The binder in this tutorial covers a patch of helices, strands and connecting loops on N-acetylneuraminate cytidylyltransferase from Vibrio. The patch mixes acidic and basic side chains with leucines and exposed backbone. The binder is a nanobody of 115 residues, numbered sequentially along the chain, as is the target, rather than by an antibody scheme.

Target sequence: MNKNVVAIIPARGGSKGVPKKNIKAINGKPLIAYSIEHALSTKTVNRVIVSTDCDEIAQVSLEYGAEVIKRPEDISGDFASSEDALIHSINELEHEGWTASHVVFLQCTSPIRKSTDIAQTLELVLSEQFDSALTVVENHRFLWRTDANNTATPVNYDPHNRKMRQEINEYQENGSIYVMKTEDLINTKCRLNGRVGIHVMDEATGYEIDTPVDFKIIEQLMSEK

Starting nanobody: QVQLVESGGGLVQAGGSLRLSCAASGFTVSISTMYWYRQAPGKEREWVAAIQWRSGRTEYADSVKGRFTISRDNAKNTVYLQMNSLKPEDTAVYYCYVKEGEQYWGQGTQVTVSA

Modelled complex:
């Protein structure tokens, strides 16, 4: 069976924390261009789609070699999910006569990655070892939770034995890459299904851009590499 | 090995027309999006037009919309760029491009538009 792999980069025109975030330049390139170039450089990705409601984002995306699927207004609002954009794009491609077998979802606000990260995460699912996969970083933090009375309890360690931390296989999503089977995404409307694989990325990839401070941090990290 | 070969460039007076061709071989063009880019001396390469081979869906840069038409010939594995109402600022080397696993560029064809 042939594998039809599509990378989809959802990018709305409306940004709350950083104005025009998806096309704001970072080290001389629009933010979204990094994800487009990573996907284009990945041999096992057949098509690279930007899903957007915004003409400026569409223009930039075409300039960097991505295809563009324009989103209707009803799935471009503040409460629409990324899965809505993925499913809409898959349906548009189906109407064109191209059936995706696998989806690579890339968040452009997590721009620190290599094309090899995409390829390795994708292989976890293409090999049939897992049904979906995501990228993560190692968790080295002790976590706490409060109840309704602000009484705190530990989540992931025993305060009476702190050295146990190194024995815990715990990870944080970095939001960078998600890989899924198209059929599972359509049926469950969820990016993660069944047996879930992980690809561990460098700790610096744990940053996501939400605020101007995040933007400055990521810009510095990308400049040093 | 994938190969892209452009042809049809030349010298033309402003207001004139040219038709560029990009012949593709070594891969299945039917699943790819094919692009035209151009690069003027001393400037960065810029996107001009795209056509999705299977659906025929086309896109154009604002600077050429209404003047240029991208099309394809399935039997010849060839993409065309019909350039009408040419202006001196359209002077550039024109490249075709495709992603088919790797990213492939043609050698380019020169278009020169005289005043």
């Amino acid at each position: 069976m042939n594998k039809n792999v599509v990378a989809i980069i959802p990018a709305r025109g409306g940004s709350k924390g950083v104005p025009k975030k998806n096309i704001k330049a970072i080290n001389g390139k629009p933010l979204i261009a990094y994800s487009i170039e990573h996907a284009l450089s990945t041999k096992t990705v057949n098509r690279v789609i930007v899903s957007t409601d915004c003409d400026e984002i569409a223009q930039v995306s075409l300039e960097y070699g991505a295809e563009v699927i324009k989103r209707p207004e009803d799935i471009s609002g503040d409460f629409a999910s990324s899965e809505d954009a993925l499913i809409h794009s898959i349906n548009e491609l189906e109407h064109e006569g191209w059936t995706a077998s696998h989806v690579v979802f890339l968040q452009c606000t997590s721009p620190i990655r290599k094309s090899t990260d995409i390829a390795q995460t994708l292989e976890l699912v293409l090999s049939e070892q897992f049904d979906s996969a995501l990228t993560v970083v190692e968790n080295h933090r002790f976590l706490w939770r409060t109840d309704a009375n602000n009484t705190a309890t530990p989540v992931n360690y025993d305060p009476h034995n702190r050295k146990m931390r190194q024995e815990i296989n715990e990870y944080q999503e970095n939001g960078s890459i998600y890989v899924m089977k198209t059929e599972d995404l359509i049926n469950t409307k969820c990016r993660l299904n069944g047996r879930v694989g992980i690809h561990v990325m460098d700790e610096a990839t744990g940053y996501e851009i939400d605020t101007p401070v995040d933007f400055k941090i990521i810009e510095q990290l990308m400049s040093e590499k | 090995q994938v190969q892209l070969v452009e042809s049809g460039g030349g010298l033309v007076q402003a207001g004139g027309s040219l038709r560029l061709s990009c012949a593709a071989s070594g891969f299945t063009v039917s699943i790819s999006t094919m692009y035209w880019y151009r690069q003027a001396p001393g400037k960065e390469r810029e996107w001009v037009a795209a056509i999705q081979w299977r659906s025929g869906r086309t896109e154009y840069a604002d600077s050429v919309k209404g003047r240029f038409t991208i099309s394809r010939d399935n039997a010849k594995n060839t993409v065309y760029l019909q350039m009408n109402s040419l202006k001196p600022e359209d002077t550039a080397v024109y490249y075709c491009y495709v992603k088919e696993g790797e990213q492939y560029w043609g050698q380019g064809t020169q278009v020169t538009v005289s005043a």

At the start, the nanobody's CDR1 loop meets target G65 and E67, and its framework residues Y37 and W47 lie against the target helix carrying L62 and E63. CDR2 reaches target L62, E67 and E96, while CDR3 sits by target L40 through V45.

All structures and outcomes here are computed, with each effect inferred by comparing predicted complexes rather than by measurement. Every step mutates the current lead, the best design so far, and is judged against it.

Step 1 is W53R/E59D/E100Q. Binder E59, in CDR2, rests on target L62, while W53 (CDR2) and E100 (CDR3) have no consistent contacts. Is the predicted effect a gain, a loss or a wash?

Result: A large loss. No reliable bound arrangement emerges, so there are no new contacts to read and no way to single out one mutation.

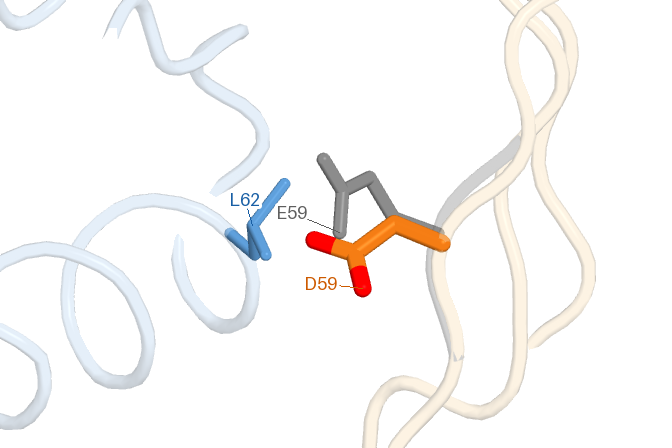
E59D is shown beside target L62, with the old side chain gray, the new one orange and target residues blue, as in the other close-ups. Each close-up shows one of several predicted models, with close polar atoms joined by dashes; only those that persist from model to model count as bonds in the text.

Step 2 is Y35H/W53R/E102D. Binder Y35, in CDR1, lies against target G65 and hydrogen-bonds to its backbone. E102, in CDR3, forms a salt bridge with target K43, and W53 has no regular partner. Is this variant worth pursuing for predicted binding?

Result: Not for binding, which is modelled as about the same. The nanobody docks differently, with H35 on target L62 and R53 against target E67, bonded to the G65 backbone. D102 has no lasting contact. The gains and losses may simply cancel.

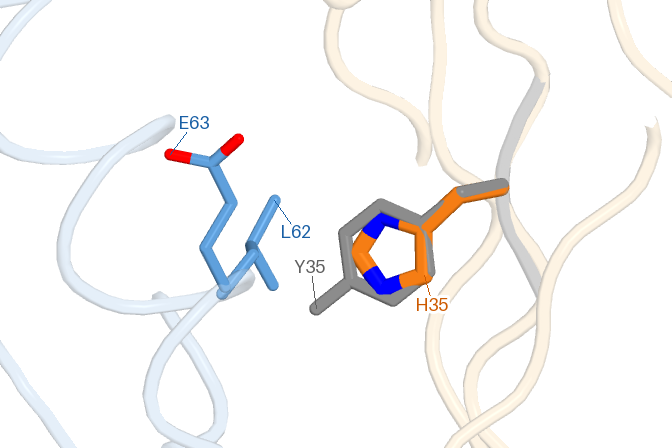
Y35H is shown with target L62 and E63.

Step 3 tries Y35H alone, replacing the tyrosine on target G65 with a smaller polar ring. Does the model have the nanobody binding better?

Result: No, predicted binding stays about level, and the starting design remains the current lead. In an altered pose, H35 touches target L62 and E63 and hydrogen-bonds to the L62 backbone. One backbone bond seems to stand in for another.

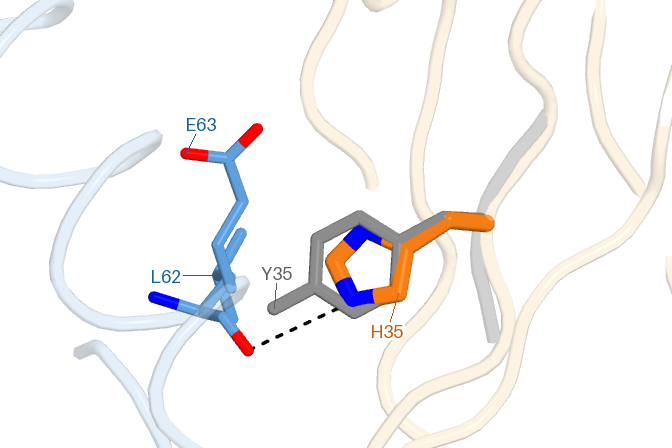
Y35H appears next to target L62 and E63.

Step 4 is W53R/R54G/E102D. Binder W53 lacks a steady partner, its CDR2 neighbor R54 only grazes target E96 and G97, and E102 pairs with target K43. What is the expected outcome relative to the current lead?

Result: Likely improved, and all three mutations are carried forward. R53 forms a salt bridge with target E96 and lies against target W98 and R47, despite sharing R47's charge. Binder R57 gives up its own bridge to E96. G54 makes no stable contact, and D102 keeps the pairing with K43. Glycine may give the loop freedom to place the new arginine, but this step cannot divide the credit.

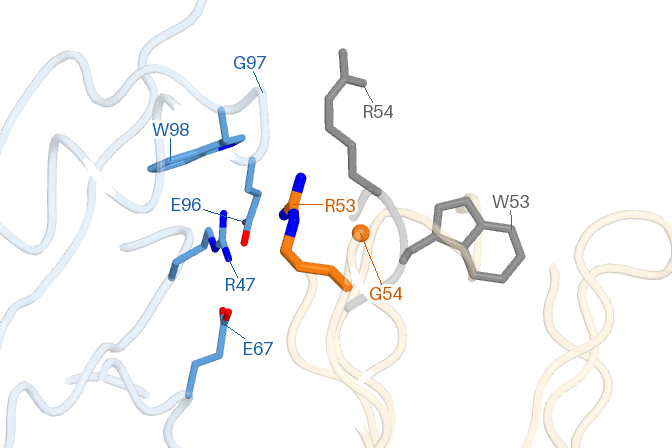
W53R and R54G are shown with target R47, E67, E96, G97 and W98.

Step 5 is T33V/E59V/G101R. Binder T33, in CDR1, hydrogen-bonds to target E67, E59 rests on target L62, and G101, in CDR3, skims target L40, T42, K43 and V45. What does this do to predicted affinity?

Result: It reduces it sharply. The pose changes, V33 and R101 find no steady partners, and V59 meets target K70. Valine lacks threonine's hydroxyl, and arginine may not fit where glycine came so close to the target. Either could matter, as could the charge lost at position 59.

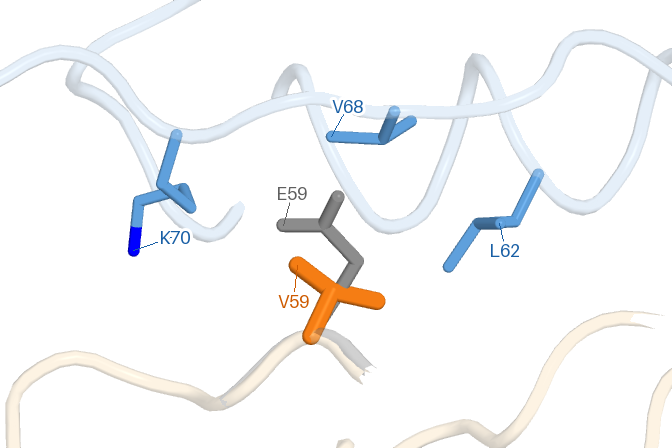
E59V is shown with target L62, V68 and K70.

Step 6, I31D, puts a negative charge on a CDR1 position that has no consistent contact with the target. Does the model call it a gain, a loss or a wash?

Result: A large loss, with the nanobody repositioned. D31 has no consistent contact either, so the contacts do not explain it. Isoleucine might support the loop's shape, or an acid might be unwelcome near this partly acidic surface.

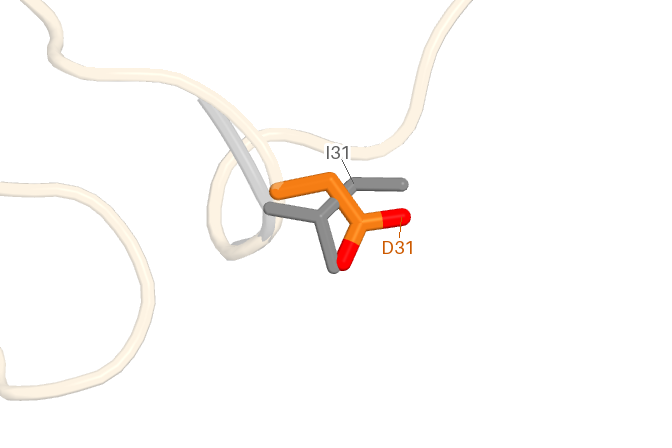
I31D is shown with no target residue close enough to be drawn.

Step 7 is Y35M, which trades a ring for a flexible, nonpolar chain. In the current lead, binder Y35 lies on target G65 and hydrogen-bonds to the backbone of G65 and A66. Is the variant worth pursuing for modelled binding?

Result: No, it is predicted to bind worse. In a different pose, M35 leans on target L62 and E63 without a hydrogen bond. Nonpolar contact alone probably cannot replace the bonds to the backbone.

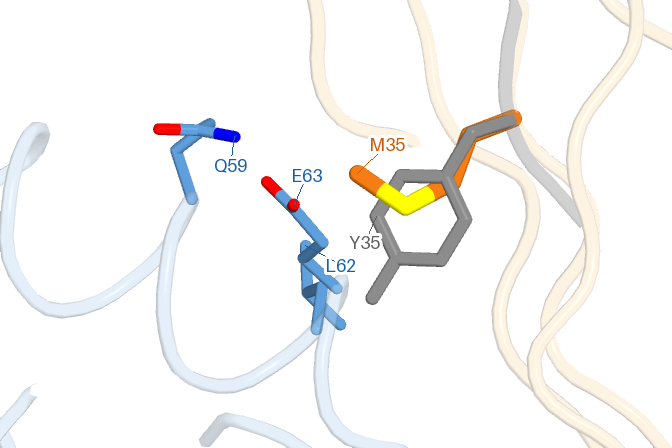
Y35M is shown with target Q59, L62 and E63.

Step 8 applies Y35H to the current lead, replacing the same tyrosine bonded to target G65 and A66. Is the nanobody expected to bind better?

Result: Yes, predicted binding goes up, and H35 is kept. It hydrogen-bonds to the target L62 backbone and touches L62 and G65. Binder Q52 gains a bond to the target V68 backbone, and R53 adds a salt bridge to target E67. Contacts from binder R53 to target W98 and from binder K99 to target V48 disappear.

The smaller ring may let CDR2 settle more closely. Since Y35H made little difference in step 3, its value appears to depend on the mutations adopted in step 4.

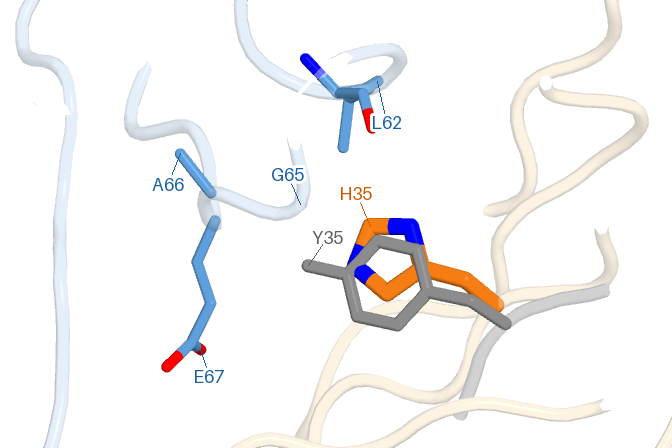
Y35H is shown with target L62, G65, A66 and E67.

Step 9 is H35F. Binder H35 touches target L62 and G65 and bonds to the L62 backbone. How is a phenylalanine expected to compare?

Result: Binding is likely impaired. The pose shifts, and F35 contacts target L62 and E63 with no hydrogen bond, just as methionine did. This suggests that the position needs a polar group as well as a ring.

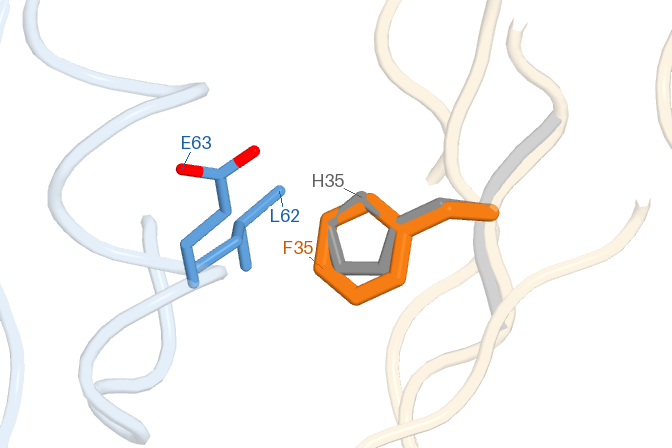
H35F is shown with target L62 and E63.

Step 10 is R53Y. Binder R53 now forms salt bridges with target E67 and E96, bonds to the V68 backbone and lies along I69, L93 and E96, close to the positive R47. What happens to computed affinity?

Result: It falls. Y53 rests on target R47, E96 and W98 but cannot form salt bridges. Binder H35 loses its hold on target L62 and Q52 loses its bond to target V68, although K99 regains target V48. Pairing with the two glutamates seems to outweigh any repulsion from R47, and may keep neighboring contacts in place.

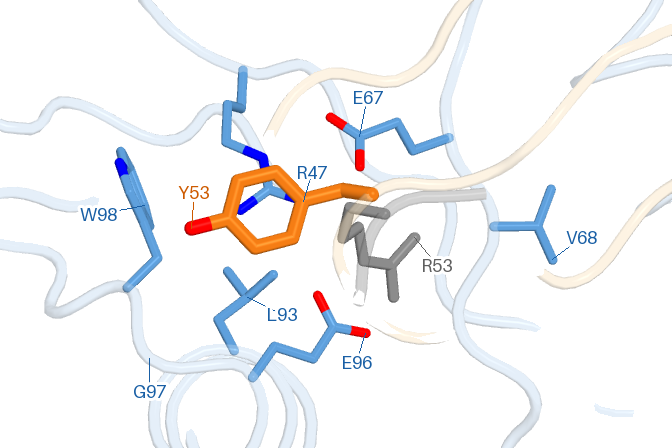
R53Y is shown with target R47, E67, V68, L93, E96 and W98.

Step 11 is R53Y/Y97L/G101L. Besides replacing the arginine between target E67 and E96, it changes two CDR3 residues: Y97, which lies on target G65, and G101, which brushes target L40 and the loop from T42 to N46. Is a gain, a loss or a wash predicted?

Result: A large loss, with no dependable model of the complex. R53Y alone cost less, so the leucines probably add to the damage, though their shares cannot be separated.

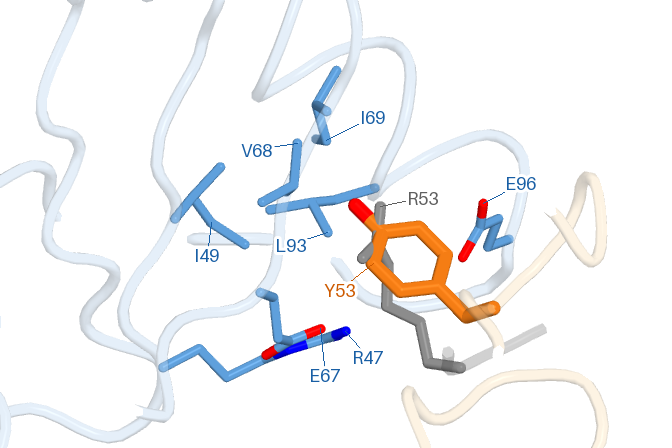
R53Y appears among target R47, E67, V68, I69, L93 and E96.

Step 12 is R53W/K99R/Q103K. Binder R53 bridges target E67 and E96. In CDR3, K99 hydrogen-bonds to the backbone of target L40, T42 and V45, and Q103 rests on L40. Do the predictions make this variant worth pursuing?

Result: No, it is modelled as binding far worse. The nanobody is rearranged, with W53 on target L40, Y64 and G65, and K103 paired with target E92. R99 takes over part of R53's role, pairing with target E96 and bonding to the V68 backbone. These new salt bridges apparently do not make up for losing the original fit.

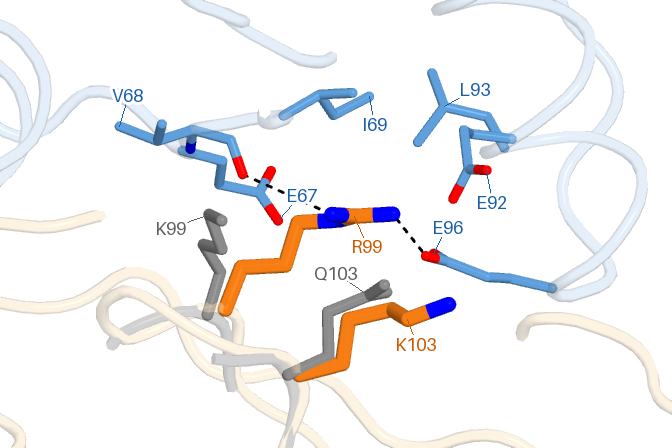
K99R and Q103K are shown with target E67, V68, I69, E92, L93 and E96.

Step 13 is Y97E, which swaps the binder tyrosine lying on target G65 for an acid. Does predicted binding get better?

Result: No, it gets much worse, and no trustworthy pose is found. Glycine leaves the target backbone exposed, and a broad ring probably covers it better than a charged group that is costly to bury.

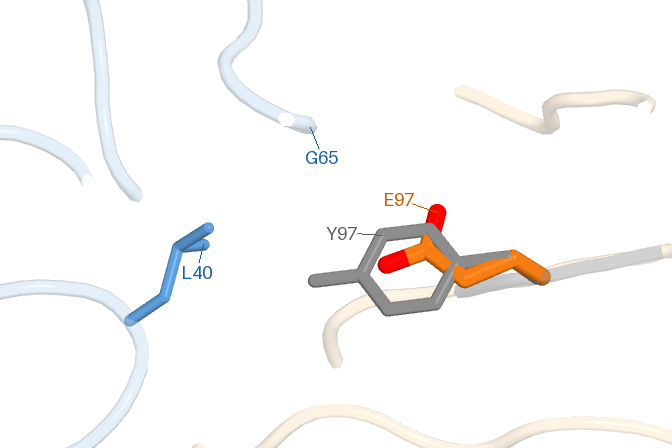
Y97E is shown with target L40 and G65.

Step 14 is Q52H. Binder Q52, in CDR2, hydrogen-bonds to the target V68 backbone. What outcome is expected against the current lead?

Result: Binding is likely to be heavily impaired. In a changed pose, H52 bonds to the target G65 backbone and touches E67. Histidine can still make a hydrogen bond, but its rigid ring may be unable to match glutamine's reach and angle.

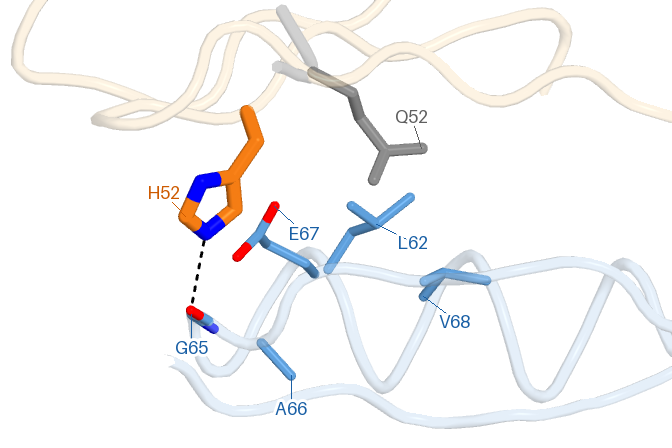
Q52H is shown with target L62, G65, A66, E67 and V68.

Step 15 is H35F/Y97R/K99R. Binder H35 bonds to the target L62 backbone, Y97 covers target G65, and K99 bonds to the backbone of target L40, T42 and V45. What does this combination do to modelled affinity?

Result: It lowers it. The pose changes, with F35 on target L62 and E63, R97 just brushing E63, and R99 bonded to the E63 backbone. As in step 12, arginine does not reproduce the lysine's bonds. H35F is unfavorable by itself, however, so the cost of either arginine is uncertain.

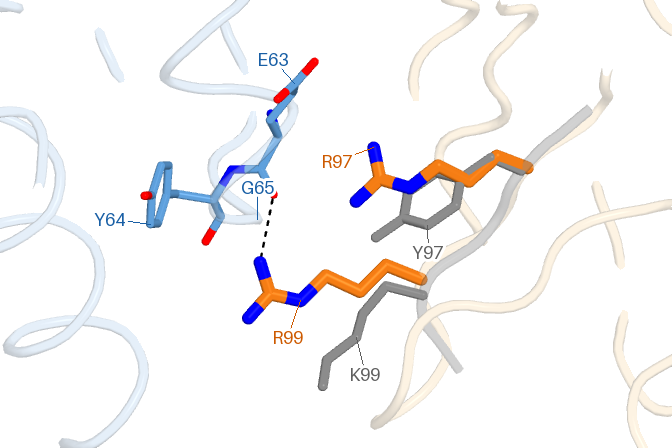
K99R and Y97R are shown with target E63, Y64 and G65.

Step 16 is E59D, which shortens the binder acid resting on target L62 by one carbon. Is the predicted effect a gain, a loss or a wash?

Result: A gain, and D59 is kept. It still rests on L62, so the contacts offer no clear explanation, though a shorter chain may be easier to hold in place. This mutation was also part of the large loss in step 1, a reminder that a combination says little about any one member.

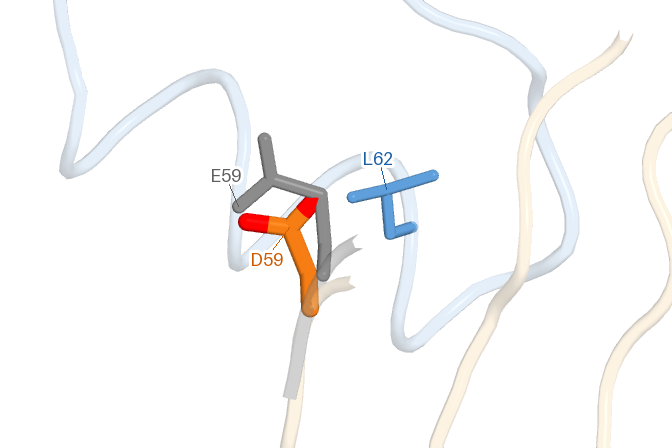
E59D appears beside target L62.

The best design overall carries Y35H/W53R/R54G/E59D/E102D. It is predicted to bind far better than the starting nanobody, and its interface is modelled with confidence.

Final nanobody: QVQLVESGGGLVQAGGSLRLSCAASGFTVSISTMHWYRQAPGKEREWVAAIQRGSGRTDYADSVKGRFTISRDNAKNTVYLQMNSLKPEDTAVYYCYVKEGDQYWGQGTQVTVSA

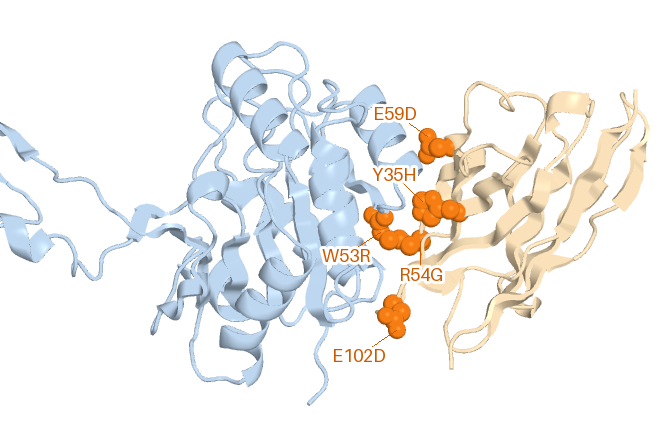
The whole final complex is shown with the target pale blue, the binder pale orange and the side chains that differ from the start as orange spheres.

For this target, the predictions favor a binder that hydrogen-bonds to exposed backbone and places charge precisely. In CDR2, they favor arginine at 53 to pair with target E67 and E96, glutamine at 52 to reach the V68 backbone, and aspartate at 59 against L62. With R53, G54 and D102 present, binder position 35 does best with histidine, a small ring that can bond to the target L62 backbone. Binder Y97 supplies a flat cover for target G65.

The favored design also keeps binder T33 bonded to target E67, K99 bonded to the backbone of target L40, T42 and V45, an acid at 102 facing target K43, and glycine at 101. These were changed only in combinations, so the evidence for them is weaker. Framework Y37 and W47, never varied, hold the target helix around E63.

The predictions argue against nonpolar side chains at binder position 35, an aromatic in place of R53, histidine at 52, and an acid at 31 or 97.